Reading a nanobody interface with a GNAT family acetyltransferase

The site on this target, a GNAT family acetyltransferase from Bacillota, poses a problem of mixed chemistry. Its helices and loops present aromatic and aliphatic side chains, with charged groups close by. A binder has to cover the nonpolar surface while leaving polar groups with either a partner or access to water. Nothing here has been measured: every structure and every outcome is a prediction.

The target sequence is: MEIYEVEKRTAQLLTSLLDIWEGSVRATHHFLSDAEIDRIREYVPQALTGVKHLIVAKNDRGEPVAFMGTDLDEQGDPYPLLYMKLM

The starting nanobody, of 119 residues, is: EVQLLESGGGLVQPGGSLRLSCAASGRIEGADRLAWFRQAPGKERELVSEIVLGGILIYADSVKGRFTISRDNSKNTLYLQMNSLKPEDTAVYYCNAAFGSGDERYDYWGQGTLVTVSS

The two are predicted to dock like this:
Amino acid sequence: MEIYEVEKRTAQLLTSLLDIWEGSVRATHHFLSDAEIDRIREYVPQALTGVKHLIVAKNDRGEPVAFMGTDLDEQGDPYPLLYMKLM
Amino acid sequence: EVQLLESGGGLVQPGGSLRLSCAASGRIEGADRLAWFRQAPGKERELVSEIVLGGILIYADSVKGRFTISRDNSKNTLYLQMNSLKPEDTAVYYCNAAFGSGDERYDYWGQGTLVTVSS
């Protein structure tokens, strides 16, 4: 498994990360309805484009399997924005 | 248990700006949703903006480009910066924090702060 910070956020990468996000959320956030997840899903690509740091883990075949985004709060302190673990 | 208290509302002229604050008595860092809602007289409460699932920012179409949601985890506070205010933004604004635990959802609401946009 290789972990790296993304330099180019290609459409192909974002599609893969969106699938990881959806699978993780459906498995871990049972209190959210399917409709709520579908609504939030529409905004995930824009969030992935906008985070200051996007970190991806890929398997031995080069396929993304997990990711994390980080941004800054009002004080300039880093905090994770999109943290999704392997399914 | 979390108690939420909004502040920063007031009377402002069209085109003006206000910054709303929502101070929390408990930690909001782990909230599944932090949100601002508003309710104008005679209308249903509507979502204005939210931070969901660790950082996804969502804005109602009517406020995009004018309002910015943010948070300061060290102060346990949620903010709404409102610029280019219009009379139709007049409403009581409510802070919301929602947490999931297993299959349960716990919502906490503030008492509201009034924003009036009028010349």

Numbering runs sequentially along each chain and follows no antibody scheme. At the start, the binder's CDR2 lays V52, L53, I56 and I58 against a patch that includes the target's W21, I40 and Y43, while E50 forms a salt bridge with target R39. The binder's D32 in CDR1 and R105 in CDR3 meet target F31. All mutations are in the binder, and each variant is built on and compared with the best design so far, called the reference.

When G102D is applied, binding to the target should persist essentially unchanged. This CDR3 glycine only grazes target F31, whereas the aspartate forms a hydrogen bond with it, backbone to backbone. The bond does not involve the new carboxylate and brings no evident benefit, so the starting design remains the reference.

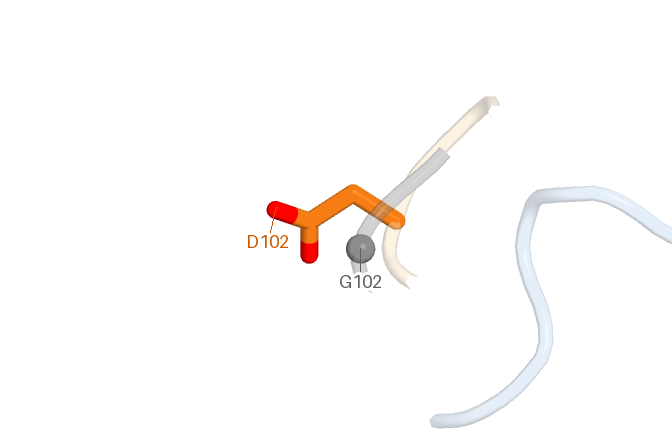
G102D, with no target residue near enough to draw; close-ups show the old side chain in gray, the new in orange and target residues in blue. Here and below, any dashes link polar atoms that lie close in one sampled model; the text counts only contacts that most of the models share.

Carrying A98G and E104D in CDR3, the binder is predicted to interact far more weakly than the reference. A98 has no steady target contact and E104 only brushes target F31, yet the variant cannot be placed reliably on the target. The contacts do not explain this, although an extra glycine might loosen the base of the loop. Both mutations are dropped.

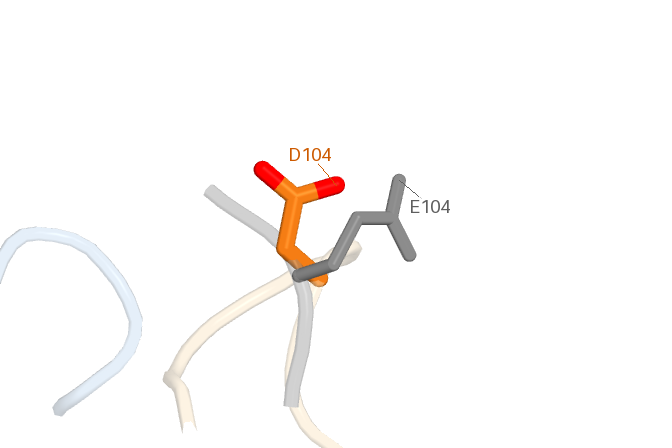
E104D, with the variant overlaid on the earlier design's pose and no target residue near enough to draw.

The pair G55F and F99Y is predicted to enhance affinity. In CDR2, G55 offers a backbone hydrogen bond to target L81; phenylalanine instead nestles among the target's W21, A47, L48, V51, L81 and Y83. Binder I56 also reaches target A47, while D32 loses its hydrogen bond to target H29 and L53 loses target I40. Position 99 in CDR3 makes no steady contact with either ring. Filling a nonpolar pocket is the likely explanation, though the mutations are not separated. This variant becomes the reference.

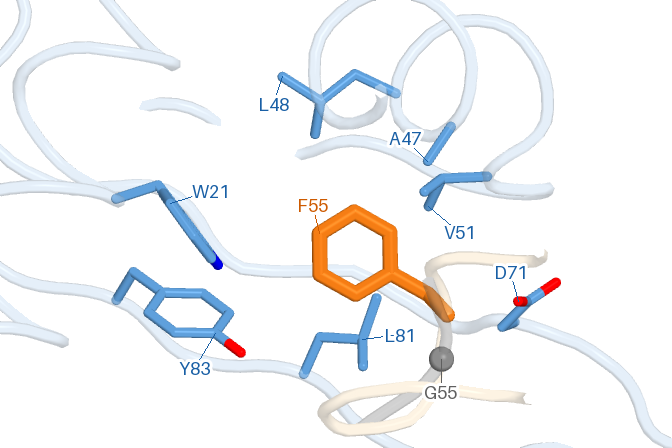
G55F among target W21, A47, L48, V51, L81 and Y83.

With G54Y and F55Y, affinity probably sinks far below that of the reference. G54 lightly touches target Y79 and L81, and its replacement rests against L81. Y55 keeps the target's A47, V51, L81 and Y83 but loses W21 and L48, and binder I56 slips off target V44. Adjacent tyrosines may fit this part of CDR2 poorly, and neither is kept.

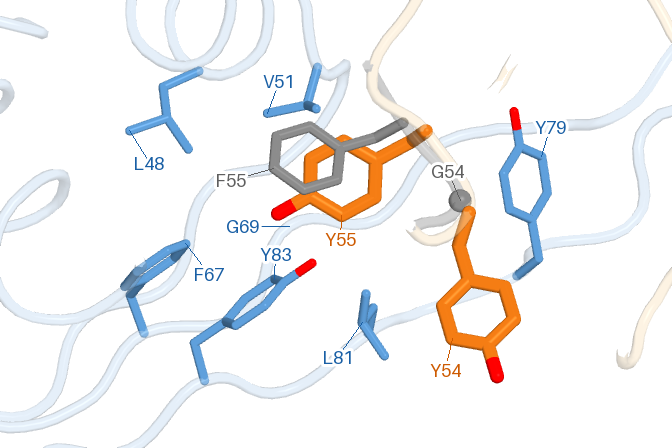
G54Y and F55Y near target L48, V51, F67, Y79, L81 and Y83.

Set against the reference, G100Y is predicted to bind more weakly. Where the CDR3 glycine skims target F31, tyrosine presses against both F31 and L32. However, binder D32 loses F31, and framework residue R71 loses its backbone hydrogen bond to target E74 and its contact with target Y79. The ring may shift the whole binder, so that a local gain costs contacts elsewhere. It is discarded.

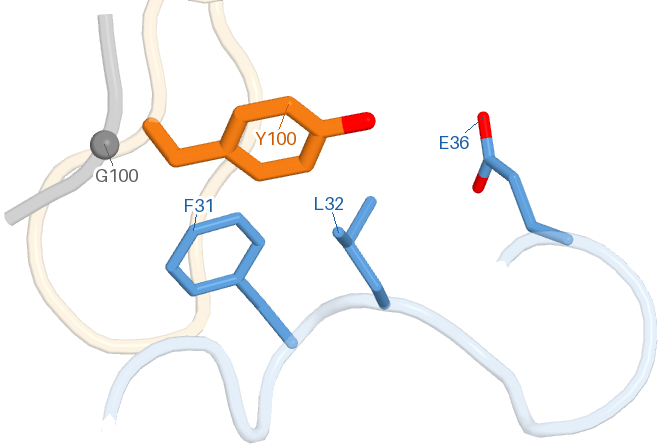
G100Y beside target F31, L32 and E36.

Swapping in D32I and I56Y is expected to leave a much weaker binder. In the reference, D32 lies against target F31, and I56 is enclosed by the target's W21, I40, Y43, V44 and A47. No dependable binding position emerges for the variant. Tyrosine could well be too large for that helical pocket, but D32I may share the blame. The reference stands.

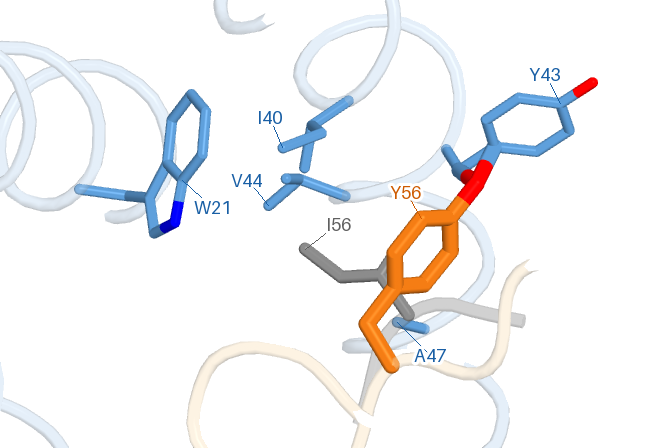
I56Y among target W21, I40, Y43, V44 and A47.

When L53P is applied, binding should weaken sharply. The CDR2 leucine touches the target's W21, V25 and H29, whereas the proline variant has no well-defined placement. Proline shortens the side chain's reach, removes the backbone NH and restricts the loop's shape, any of which could disrupt the fit. Leucine stays in the reference.

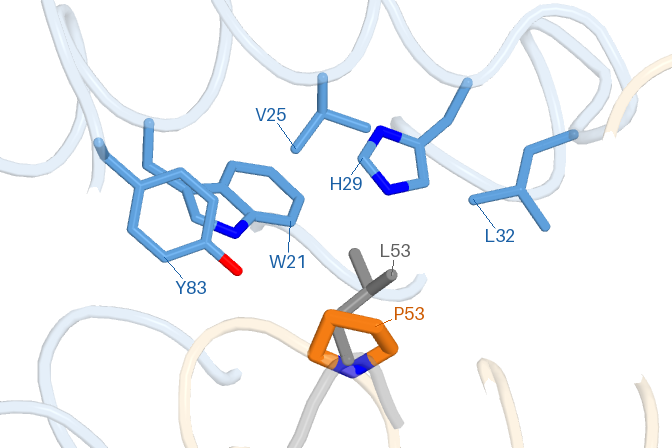
L53P overlaid on the earlier design's pose, near target W21, V25, H29, L32 and Y83.

Carrying E29S and E104I, the binder forms a predicted interaction that roughly matches that of the reference. E29 in CDR1 has only glancing contact with target Y79 and P80, and serine has no steady contact. Position 104 stays at the fringe of target F31 with either side chain. Neither carboxylate seems essential, and the pair is not adopted.

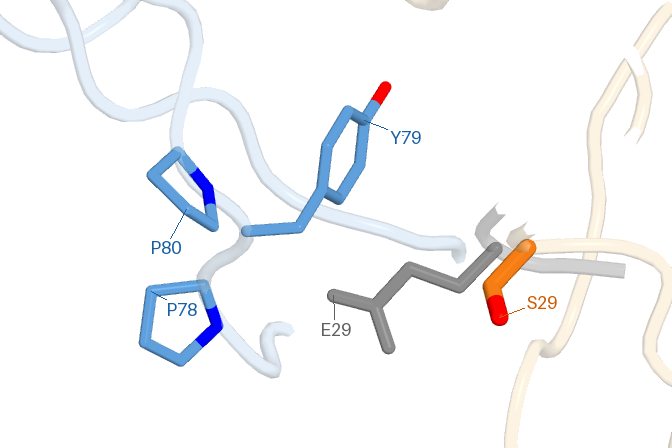
E29S near target P78, Y79 and P80.

The mutation L57A is predicted to reduce affinity. Neither leucine nor alanine at this CDR2 position makes steady contact with the target, so the contacts offer no explanation. Leucine might support the loop between the binder's I56 and I58, which do touch the target. The reference keeps it.

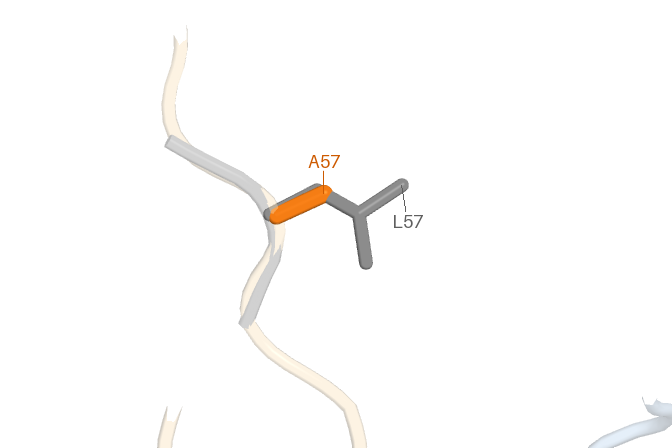
L57A, with no target residue near enough to draw.

With I56L and E104L, affinity probably falls far below that of the reference. I56 fills the space among the target's W21, I40, Y43, V44 and A47, and E104 is peripheral to target F31; with leucines at both, the complex cannot be modelled with confidence. Since position 104 has accepted isoleucine, suspicion falls on I56L, which moves the side chain's branch point in a snug pocket. That remains an inference, and both are dropped.

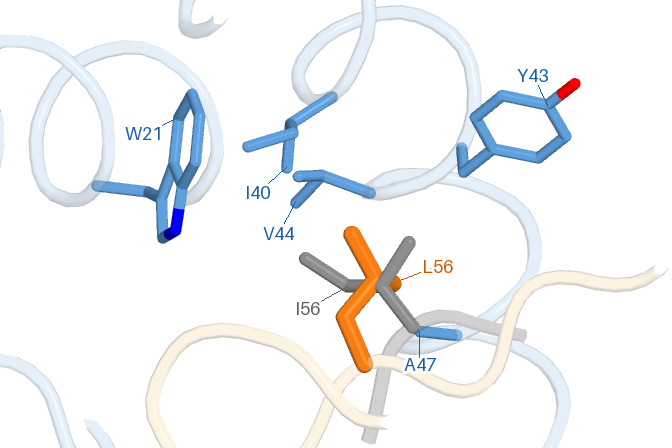
I56L among target W21, I40, Y43, V44 and A47.

Compared with the reference, F55Y alone gives weaker predicted binding. Tyrosine retains target V51 and L81 but gives up W21, A47, L48 and Y83, and binder I56 again loses target V44. The only chemical difference is a hydroxyl, which probably lacks room or a polar partner in this pocket. The larger loss in the earlier double mutant suggests that G54Y added a cost there. F55 stays.

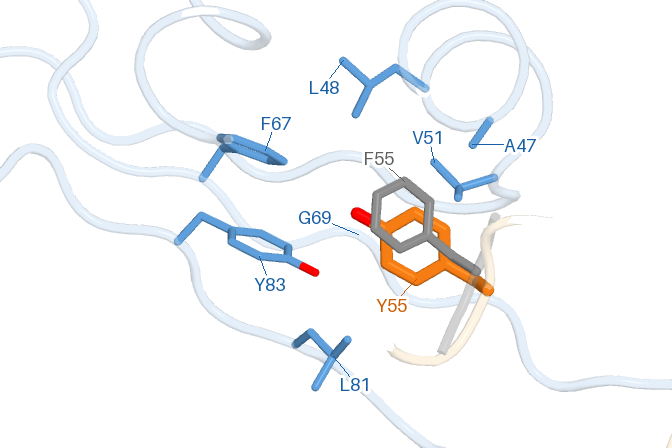
F55Y among target A47, L48, V51, F67, L81 and Y83.

Swapping in G54V should leave an about equally good binder. Valine turns the glycine's faint contact with target Y79 and L81 into firmer contact with Y79. There seems to be room for a modest side chain but little reward for it, so the reference keeps glycine.

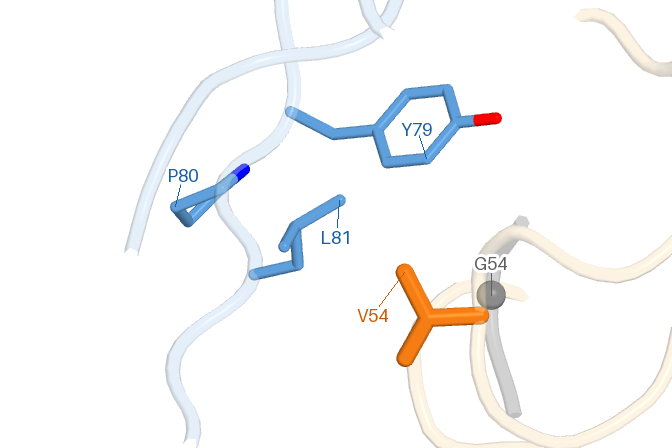
G54V beside target Y79, P80 and L81.

When R105Y is applied, binding should hold at about the same level. The CDR3 arginine leans on target F31 and forms a salt bridge with target E36. Tyrosine preserves the F31 contact without the bridge, and binder R71 gains a hydrogen bond to target Y79. The bridge appears dispensable, or its loss is offset. The reference is unchanged.

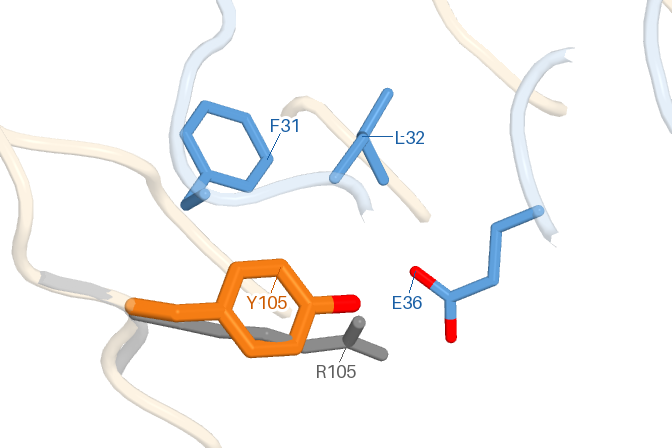
R105Y beside target F31, L32 and E36.

Carrying E29M and D32K in CDR1, the binder is expected to match the reference. Methionine settles against target Y79, which glutamate only grazes, and lysine adds target H29 to the F31 contact. Framework N73 also meets target D73. Neither the added contacts nor the charge reversal makes a clear net difference, and the pair is left behind.

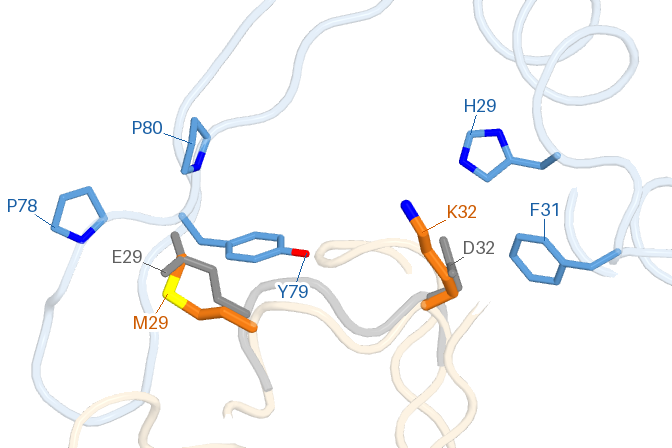
E29M and D32K near target H29, F31, P78, Y79 and P80.

The mutation D32V is predicted to be neutral for affinity. Valine touches target F31 as aspartate does, while the framework loses R71's backbone hydrogen bond to target E74 and D72's contact with target Q75. Position 32 thus seems tolerant, which points toward I56Y as the main problem in the earlier pair with D32I. The reference keeps aspartate.

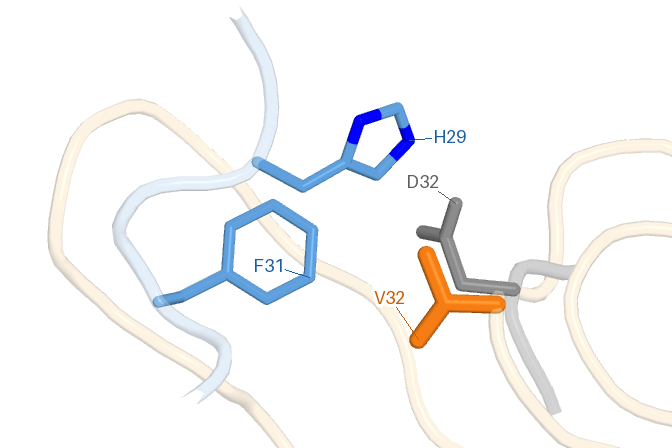
D32V beside target H29 and F31.

With G100L and G102N in CDR3, affinity probably rises above that of the reference. Leucine makes firm contact with target F31, which G100 only skims, while position 102 goes from brushing target H30 and F31 to no steady contact. Binder I58 gains target I40 and R71 hydrogen-bonds to target Y79, though L53 loses target V25 and F55 loses target W21. Leucine may cover F31 without the disruption seen with tyrosine, but asparagine could also help by shaping the loop. Both enter the new reference.

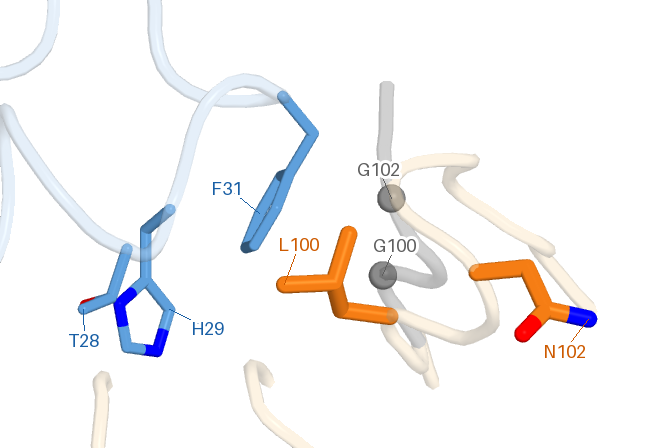
G100L and G102N near target T28, H29 and F31.

Relative to this reference, F55V with L100Y is predicted to bind much more weakly. F55 sits against the target's A47, L48, V51 and L81, and L100 against F31, but the variant finds no reliable placement. Valine probably underfills the pocket, and tyrosine at 100 has already been unfavorable alone. Their shares of the loss are unknown, and neither is kept.

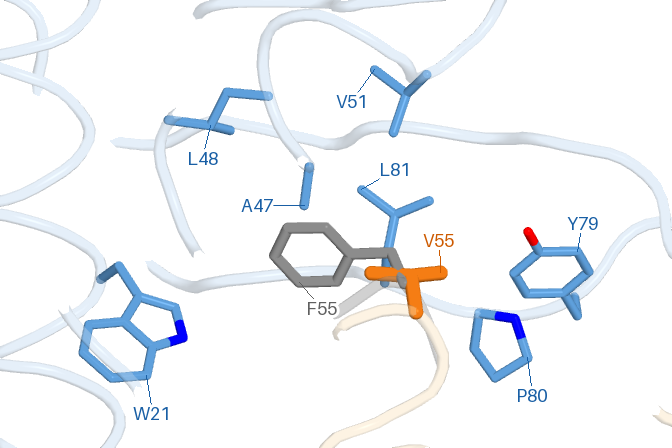
F55V near target W21, A47, L48, V51, Y79 and L81.

Swapping in L53M is expected to make a stronger binder. Leucine here touches target W21 and H29; methionine keeps both and extends to V25, L82 and M84. Binder F55 also gains target F67, and binder R33 no longer sits close to the like-charged target R39, although D32 loses target F31 and S70 stops resting against target E74. The longer, flexible, unbranched chain probably reaches nonpolar surface that leucine cannot. The mutation is kept.

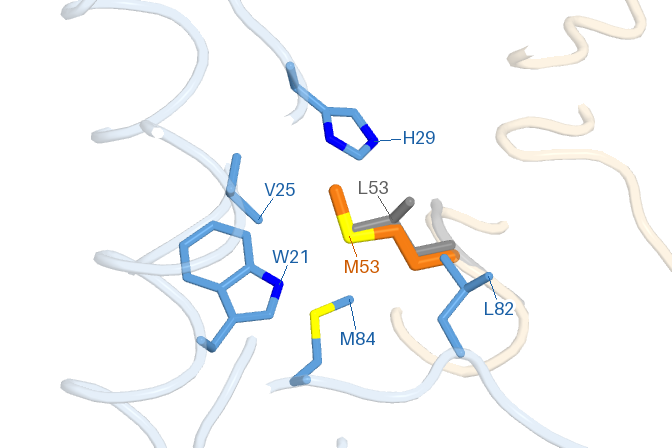
L53M among target W21, V25, H29, L82 and M84.

This variant is the best overall, carrying L53M, G55F, F99Y, G100L and G102N. Its interface is modelled with confidence, and its predicted binding is far better than that of the starting design.

The final sequence is: EVQLLESGGGLVQPGGSLRLSCAASGRIEGADRLAWFRQAPGKERELVSEIVMGFILIYADSVKGRFTISRDNSKNTLYLQMNSLKPEDTAVYYCNAAYLSNDERYDYWGQGTLVTVSS

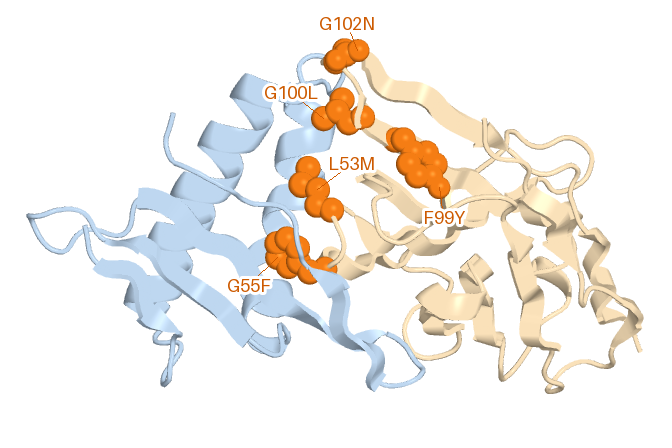
The final complex, with the target in pale blue, the binder in pale orange and side chains that differ from the start as orange spheres.

The predictions favor a closely fitted, nonpolar CDR2 as the core of the interface. Position 53 prefers methionine reaching toward target W21, V25, L82 and M84. Position 55 suits phenylalanine against target A47, L48, V51, F67 and L81, and position 56 is best left as isoleucine among target W21, I40, Y43, V44 and A47. The binder's V52 and I58 extend this surface over target I40, and L57 is worth retaining despite its lack of steady contact.

Around that core, the favored design covers target F31 with L100, introduced together with N102. It retains the salt bridge from E50 to target R39 and polar framework contacts with target D73, E74, Q75 and Y79, though these residues of the binder are never mutated. Binder positions 29, 32 and 105 look permissive. The predictions argue against proline at 53, tyrosine at 55 or 100, and alanine at 57. Less certainly, because they appear only in pairs, they also argue against tyrosine at 54, valine at 55, leucine or tyrosine at 56, and A98G with E104D.